Biochemist: What is the starting design, and how does it sit on its target, the hemolysin expression modulating protein from Pantoea?

Target: MTKTDWLMKFRRCHTLATLETVYEHLSYKVNDDEGYAMTQAYDHRKAEFAAGKLFDRVPGYVWRFVK

Starting minibinder: SYTKEDLRIFESFYKILRRVDRLFKRVDASDSLKEKERLLKEIDRILEKAKASIAREKPKLTKKGREKLRHDVLLPSWVRQMKVEYIRAAQ

Predicted complex (target, then binder):
């Protein structure tokens, strides 16, 4: 799965808390080969929650608000 | 449960991540773009060496140990690697 594939899955999460639970669960199970793309998508989705909107590419300034 | 060798390997990588986190704190504290970039390059170097070490140590772990290393070390090291990129992009 690509980053985009993972992002589309993570966009099904309604809250940051749900995203964190799903990512935590997957971090024990995902293949190392897919882990990078999954982590990119997780960070991207966190940025979307922080900004309150969706992005194709997260603007640089948004990362200041992501924990 | 984890073997003694599993635990030793985890601890060695936890030390590396703590060192990286101390460097990020210095990046946050600096007002100098030159000093920030110097520190970010050092973080990059440490994380790149850590990836090579993960590959070398991984065969020594139990199956359960490999899962924990992924959760505790591998994925968090990628988060830190991406954070370097985000800091550069935000400047």
């Amino acid at each position: 799965m690509t980053k985009t594939d993972w992002l589309m899955k993570f966009r099904r999460c309604h809250t940051l808390a749900t995203l964190e639970t799903v990512y935590e669960h997957l971090s024990y199970k995902v293949n190392d080969d897919e882990g990078y793309a999954m982590t990119q998508a997780y960070d991207h989705r966190k940025a979307e929650f922080a900004a309150g909107k969706l992005f194709d590419r997260v603007p640089g300034y948004v990362w200041r608000f992501v924990k | 449960s984890y073997t003694k060798e599993d635990l030793r390997i985890f601890e060695s990588f936890y030390k590396i991540l703590r060192r990286v986190d101390r460097l990020f704190k210095r990046v946050d504290a600096s007002d100098s773009l030159k000093e920030k970039e110097r520190l970010l390059k050092e973080i990059d170097r440490i994380l790149e060496k850590a990836k090579a070490s993960i590959a070398r140590e991984k065969p020594k772990l139990t199956k359960k140990g490999r899962e924990k290393l992924r959760h505790d070390v591998l994925l968090p090291s990628w988060v830190r690697q991406m954070k370097v990129e985000y800091i550069r992009a935000a400047q």

Structural biologist: The 91-residue binder lays its third helix along a mostly helical surface, from the target's Y28 and D32, past Y36 and T39, to D43 and W63. All complexes here are modeled, so the binding outcomes are predictions rather than measurements.

Biochemist: What does M82R do to the binder?

Structural biologist: M82 rests against target Y36, T39 and Q40. The substitution is predicted to be helpful, making this mutant the incumbent, the design that further substitutions build on. Arginine hydrogen-bonds to T39 and forms a salt bridge with target D43, probably suiting this polar patch better.

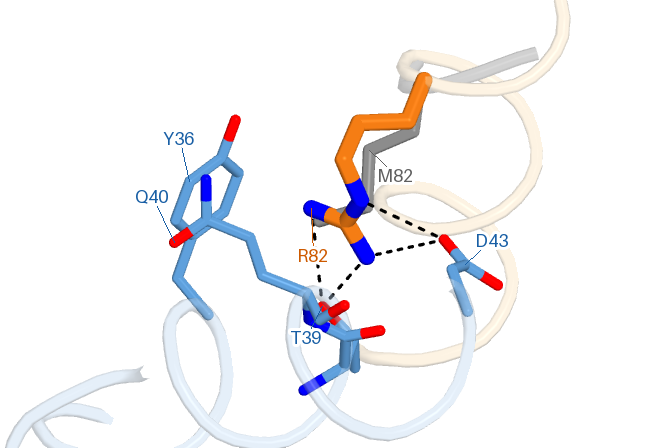
M82R beside target Y36, T39, Q40 and D43, with the old side chain gray, the new orange and target residues blue. In every panel, a dashed line is a polar contact in that particular model; the text goes by what most predictions agree on, which may be fewer bonds.

Biochemist: What about E67K, R82K and A89I together?

Structural biologist: R82 pairs with target D43, while E67 and A89 graze target Y28 and G60. The combination is predicted to be very damaging. No reliable pose emerges, leaving the cause open.

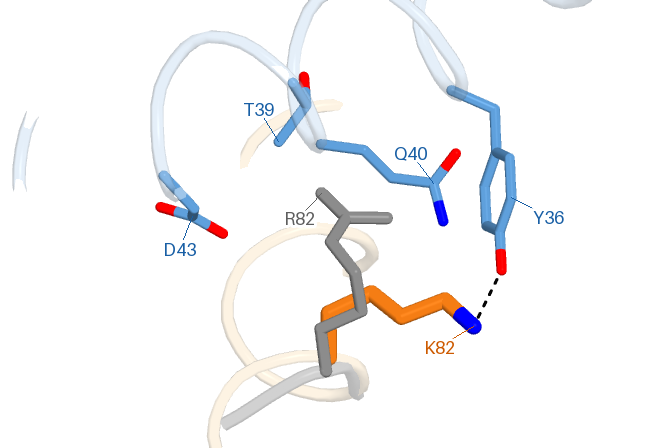
R82K near target T39, Q40 and D43.

Biochemist: And R70Y, H71N and D72I?

Structural biologist: R70 bonds to the target's backbone and D32, H71 hydrogen-bonds to its E24 and Y28, and D72 brushes Y28. This mutant is computed to be highly unfavorable. It cannot be placed confidently, so blaming lost polar bonds is conjecture.

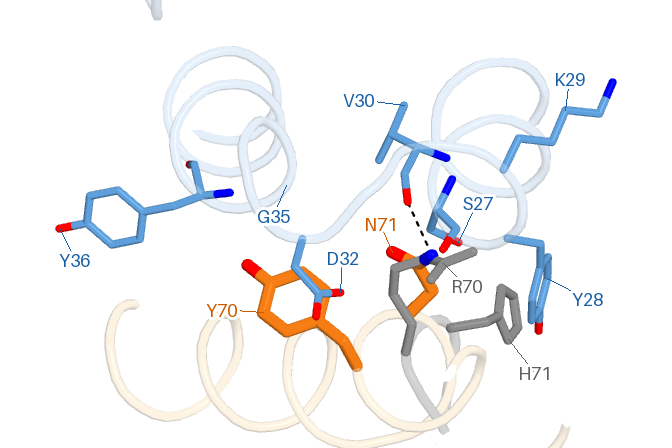
H71N and R70Y near target Y28, V30 and D32.

Biochemist: How do W78Y, V79R and Q81M fare?

Structural biologist: W78 covers target G35 and Y36, V79 meets target T39, and Q81 has no steady partner. Together they are predicted to stabilize the complex greatly, and all are kept. Y78 retains the tryptophan's contacts, M81 stays unengaged, and R79 adds target Y42 and a D43 salt bridge, despite the target's positive K46 nearby. That bridge may help, but no substitution is isolated.

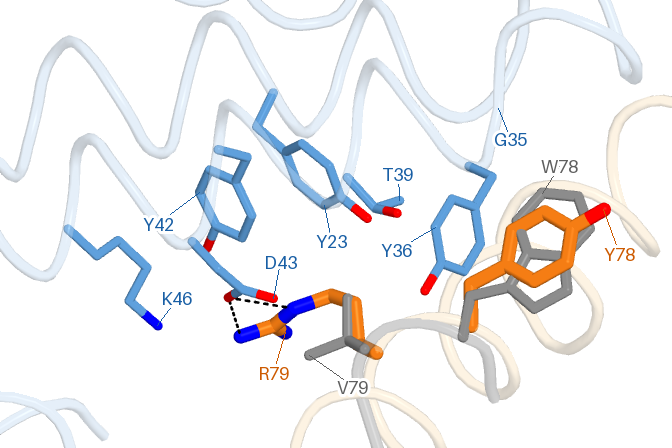
V79R and W78Y near target Y36, T39, Y42 and D43.

Biochemist: What happens with E67M, Y78S and R79E?

Structural biologist: E67 skims target S27 and Y28, Y78 covers target G35 and Y36, and R79 pairs with target D43. The set is predicted to be very harmful, with no dependable pose. Losing a ring and putting an acid near D43 are plausible causes.

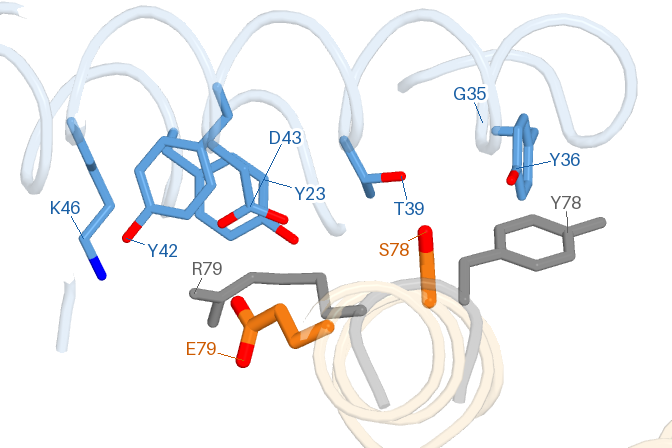
R79E and Y78S, laid onto the earlier pose, near target Y36 and D43.

Biochemist: And Y86L alone?

Structural biologist: Y86 lies against target D43 and W63. Leucine is computed to be unfavorable. It keeps only W63, presumably because a short hydrocarbon offers the aspartate little.

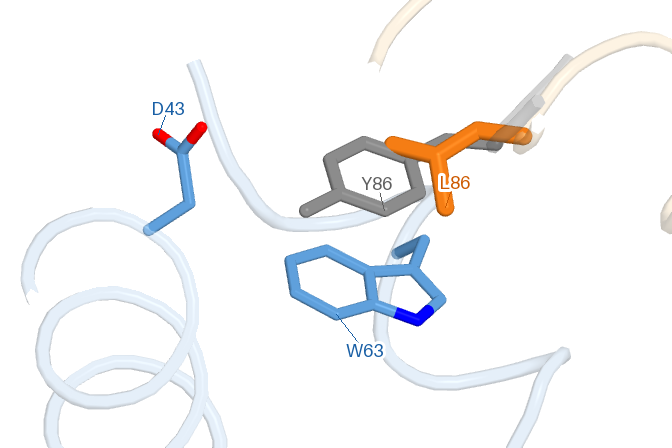
Y86L near target D43 and W63.

Biochemist: What about Y86R?

Structural biologist: Replacing the same tyrosine on target D43 and W63, arginine is predicted to be advantageous and joins the incumbent. It keeps both contacts, adds target V66 and forms a salt bridge with D43, while binder R79 loses its own. A long stem with a positive tip seems to serve both ring and acid, even close to target K46.

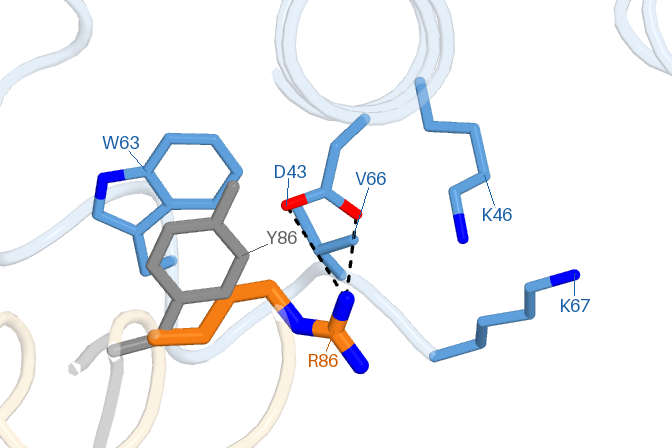
Y86R near target D43, K46, W63 and V66.

Biochemist: How about R70S, Y78L and A89Y?

Structural biologist: R70 holds the target's D32 and backbone at Y28 and V30, Y78 covers its G35, Y36 and T39, and A89 touches its W63. The mutant is predicted to destabilize the complex severely. S70 bonds only to the target's S27 backbone, L78 keeps the tyrosine's partners, and Y89 adds target G60. The lost arginine bonds may contribute.

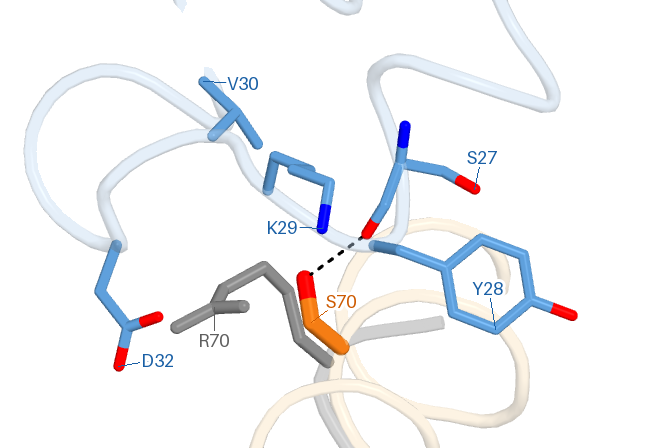
R70S near target S27, Y28, V30 and D32.

Biochemist: And R70W by itself?

Structural biologist: R70 makes those backbone bonds and the bridge to target D32. Tryptophan is predicted to be very damaging. It spreads over target V30, N31, D32 and G35 and bonds to the S27 backbone, apparently a poor exchange for arginine's polar network.

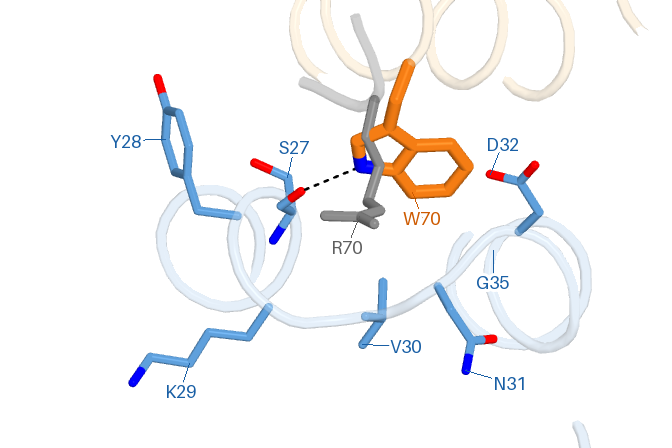
R70W near target S27, V30, N31 and D32.

Biochemist: What does Y78L do alone?

Structural biologist: Y78 covers target G35, Y36 and T39. The substitution is predicted to be harmful. Leucine touches the same residues, though binder M81 loses Y36. Perhaps a flat ring fits better over glycine.

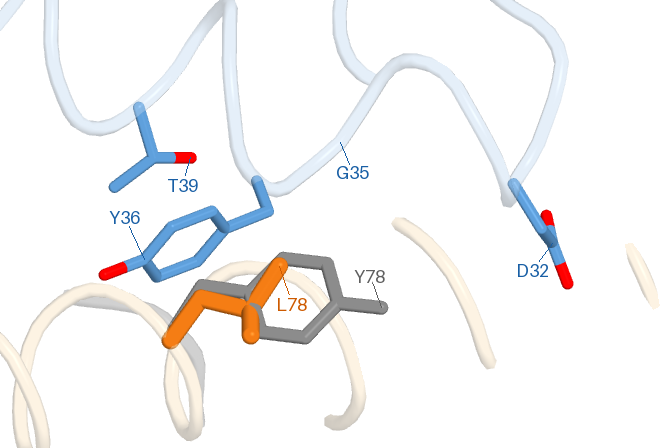
Y78L near target G35, Y36 and T39.

Biochemist: And H71N?

Structural biologist: H71 hydrogen-bonds to target E24 and Y28. Asparagine is computed to be strongly unfavorable. It touches Y28 but makes neither bond, and binder R70 loses target V30, suggesting that this whole end loosens.

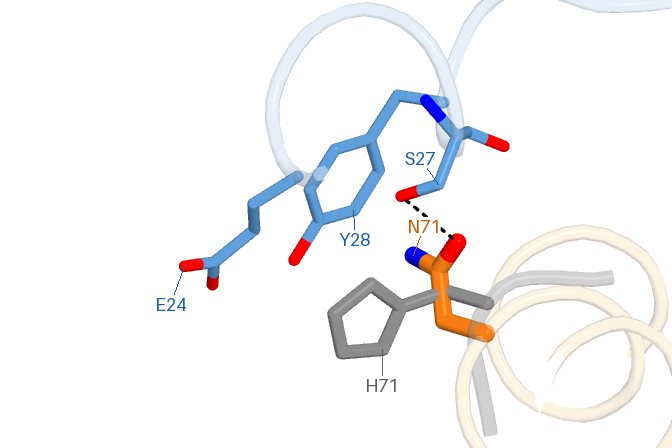
H71N near target E24, S27 and Y28.

Biochemist: What of H71F, R79E and R86N?

Structural biologist: H71 bonds to target E24 and Y28, R79 leans on target Y23 and T39, and R86 bridges to target D43. These substitutions are predicted to destabilize the complex greatly. The pose is uncertain, but losing positive charge near D43 could matter.

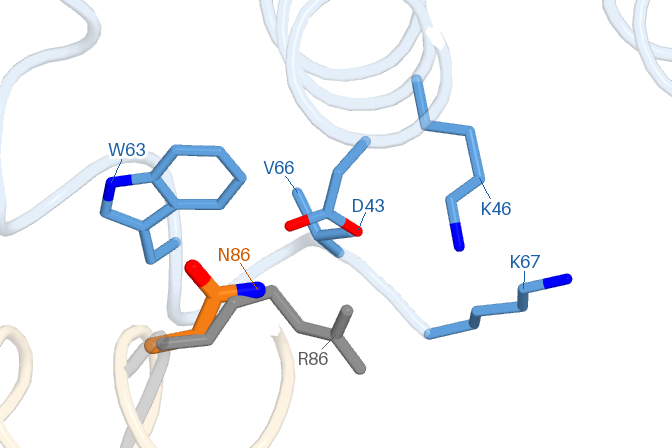
R86N, laid onto the earlier pose, near target D43 and W63.

Biochemist: How does L75W fare?

Structural biologist: L75 sits among target Y23, S27, V30 and G35. Tryptophan is predicted to be tolerated, without displacing the incumbent. It also reaches target M38, so there seems to be room, though binder R70 and H71 lose some packing.

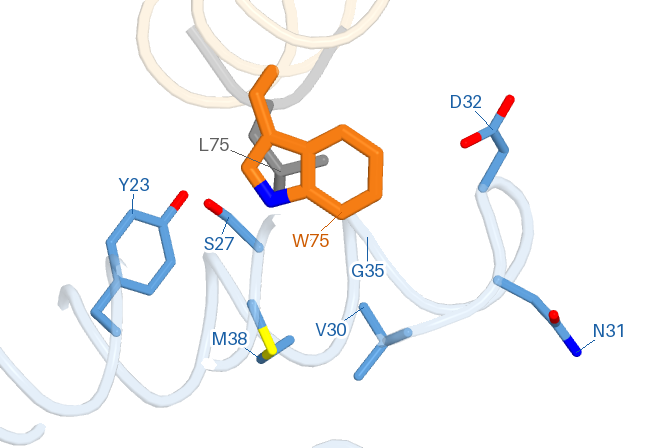
L75W near target Y23, S27, V30 and M38.

Biochemist: And A90W?

Structural biologist: A90 touches target R64 and hydrogen-bonds to it through its own backbone. The change is predicted to be harmless but brings no gain and is not kept. New packing with target W63 may offset losing that bond.

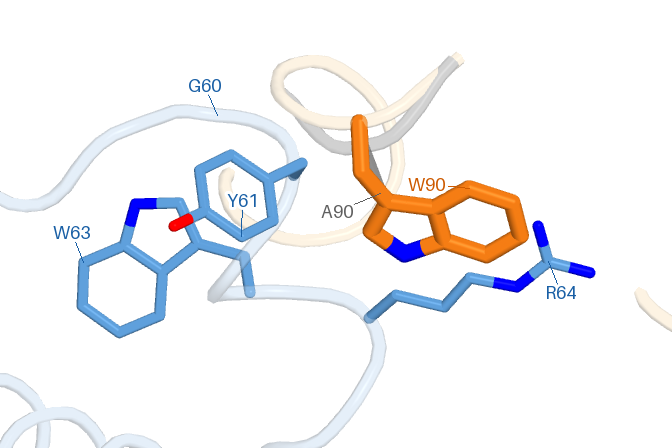
A90W near target W63 and R64.

Biochemist: What about R70I, H71V and L75F?

Structural biologist: R70 and H71 supply polar bonds around target E24, Y28 and D32, and L75 nestles by target Y23. The mutant is computed to be neutral, so the incumbent stays. Those bonds vanish, V71 touches Y28, and F75 reaches target M38. Hydrophobic packing might compensate, but the contacts don't fully explain this.

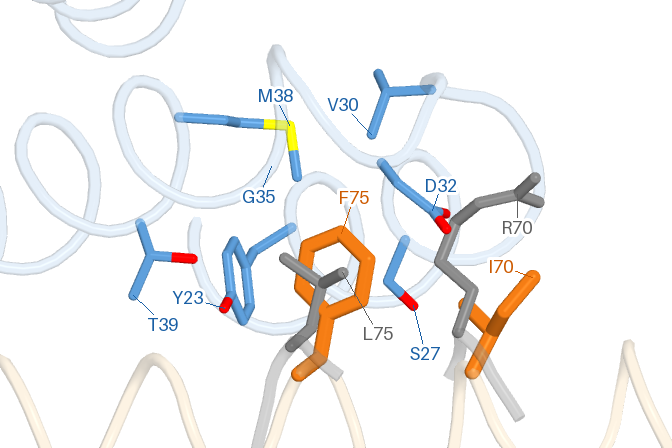
L75F and R70I near target Y23, D32 and M38.

Biochemist: And R86V?

Structural biologist: R86 spans target D43, W63 and V66. Valine is predicted to be very harmful. Of these it retains just W63, and binder A90 loses its bond to target R64. Lost reach and charge probably both count.

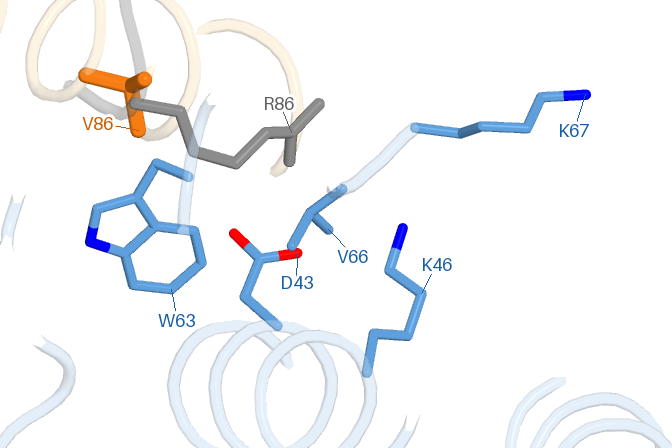
R86V near target D43, W63 and V66.

Biochemist: What comes of K58D, L74V and R86M?

Structural biologist: K58, on the second helix, forms a salt bridge with target D32, L74 touches that aspartate, and R86 pairs with target D43. The trio is computed to be unfavorable. D58 and V74 disengage and M86 keeps only target W63, so losses at either acid could be responsible.

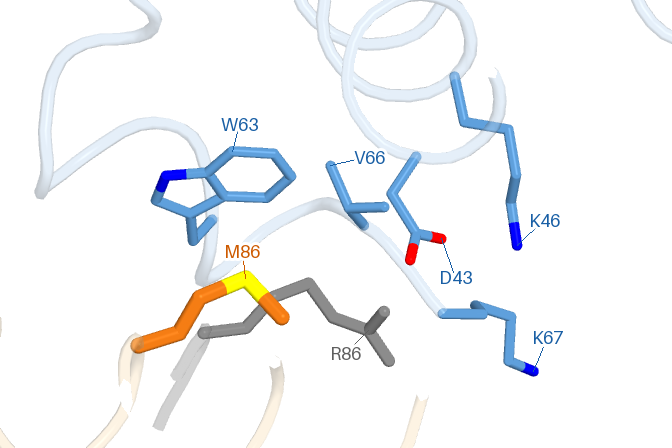
R86M near target D43, W63 and V66.

Biochemist: How about R82K alone?

Structural biologist: R82 contacts target Q40 and bridges to D43. Lysine is predicted to be highly damaging. It touches both but loses the salt bridge, suggesting that arginine's reach and forked tip matter beyond charge.

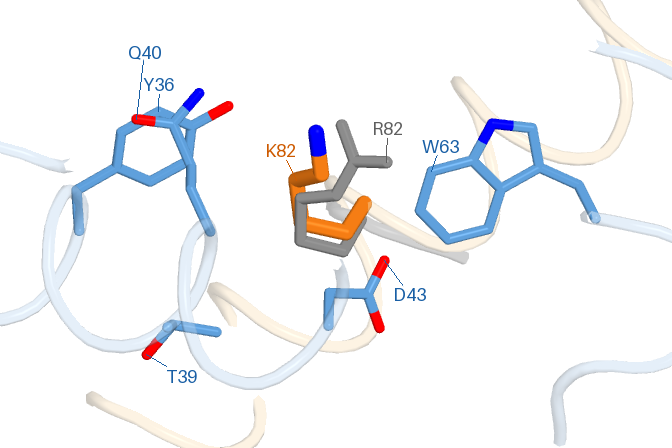
R82K near target Q40, D43 and W63.

Biochemist: And Y14F, H71R and P76E?

Structural biologist: Of these, only H71 steadily engages the target, bonding to E24 and Y28. The mutant is predicted to destabilize the complex sharply. R71 bonds instead to the target's backbone at S27 and V30, F14 and E76 remain unengaged, and binder K58 loses its bridge to target D32. That rearrangement may be the cause, though effects on the binder's fold are possible.

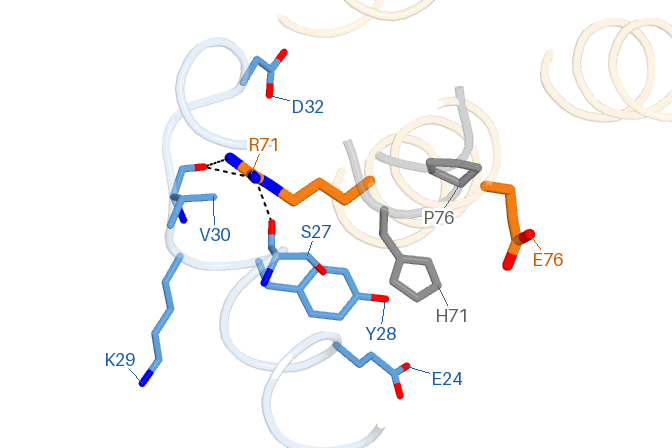
H71R and P76E near target E24, S27, Y28 and V30.

Biochemist: Which design is best overall?

Structural biologist: The incumbent carrying W78Y, V79R, Q81M, M82R and Y86R is computed to be far more favorable than the start, with a confidently modeled interface.

Its sequence: SYTKEDLRIFESFYKILRRVDRLFKRVDASDSLKEKERLLKEIDRILEKAKASIAREKPKLTKKGREKLRHDVLLPSYRRMRKVERIRAAQ

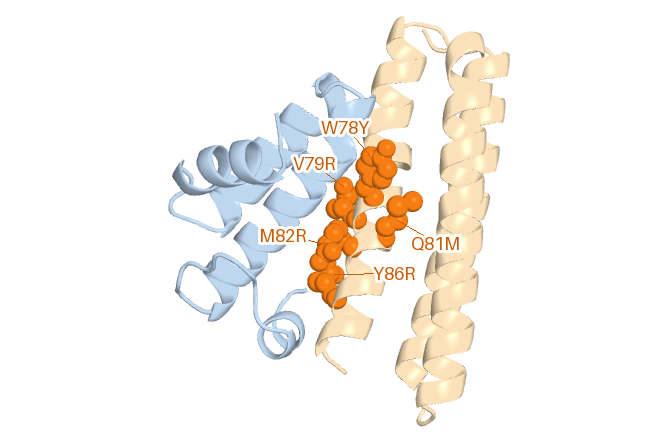
The final complex, target pale blue and binder pale orange, with side chains that differ from the start as orange spheres.

Biochemist: So what does this target want from a binder?

Structural biologist: The predictions favor a helix that meets the target's acids with positive side chains and covers the surface between them. Binder positions 82 and 86 do best as arginines sharing target D43, with 86 also lying on target W63. Position 78 prefers an aromatic ring over target G35 and Y36, while 75 accepts leucine or a larger hydrophobe. Binder R79 and M81 add packing, though their separate worth is unknown.

Around target E24, Y28 and D32, the models favor keeping binder K58, R70, H71 and L74, although a jointly hydrophobic set at 70, 71 and 75 does about as well. They argue against lone swaps to tryptophan at 70 or asparagine at 71, leucine at 78, lysine at 82, and aliphatic side chains at 86 that give up target D43.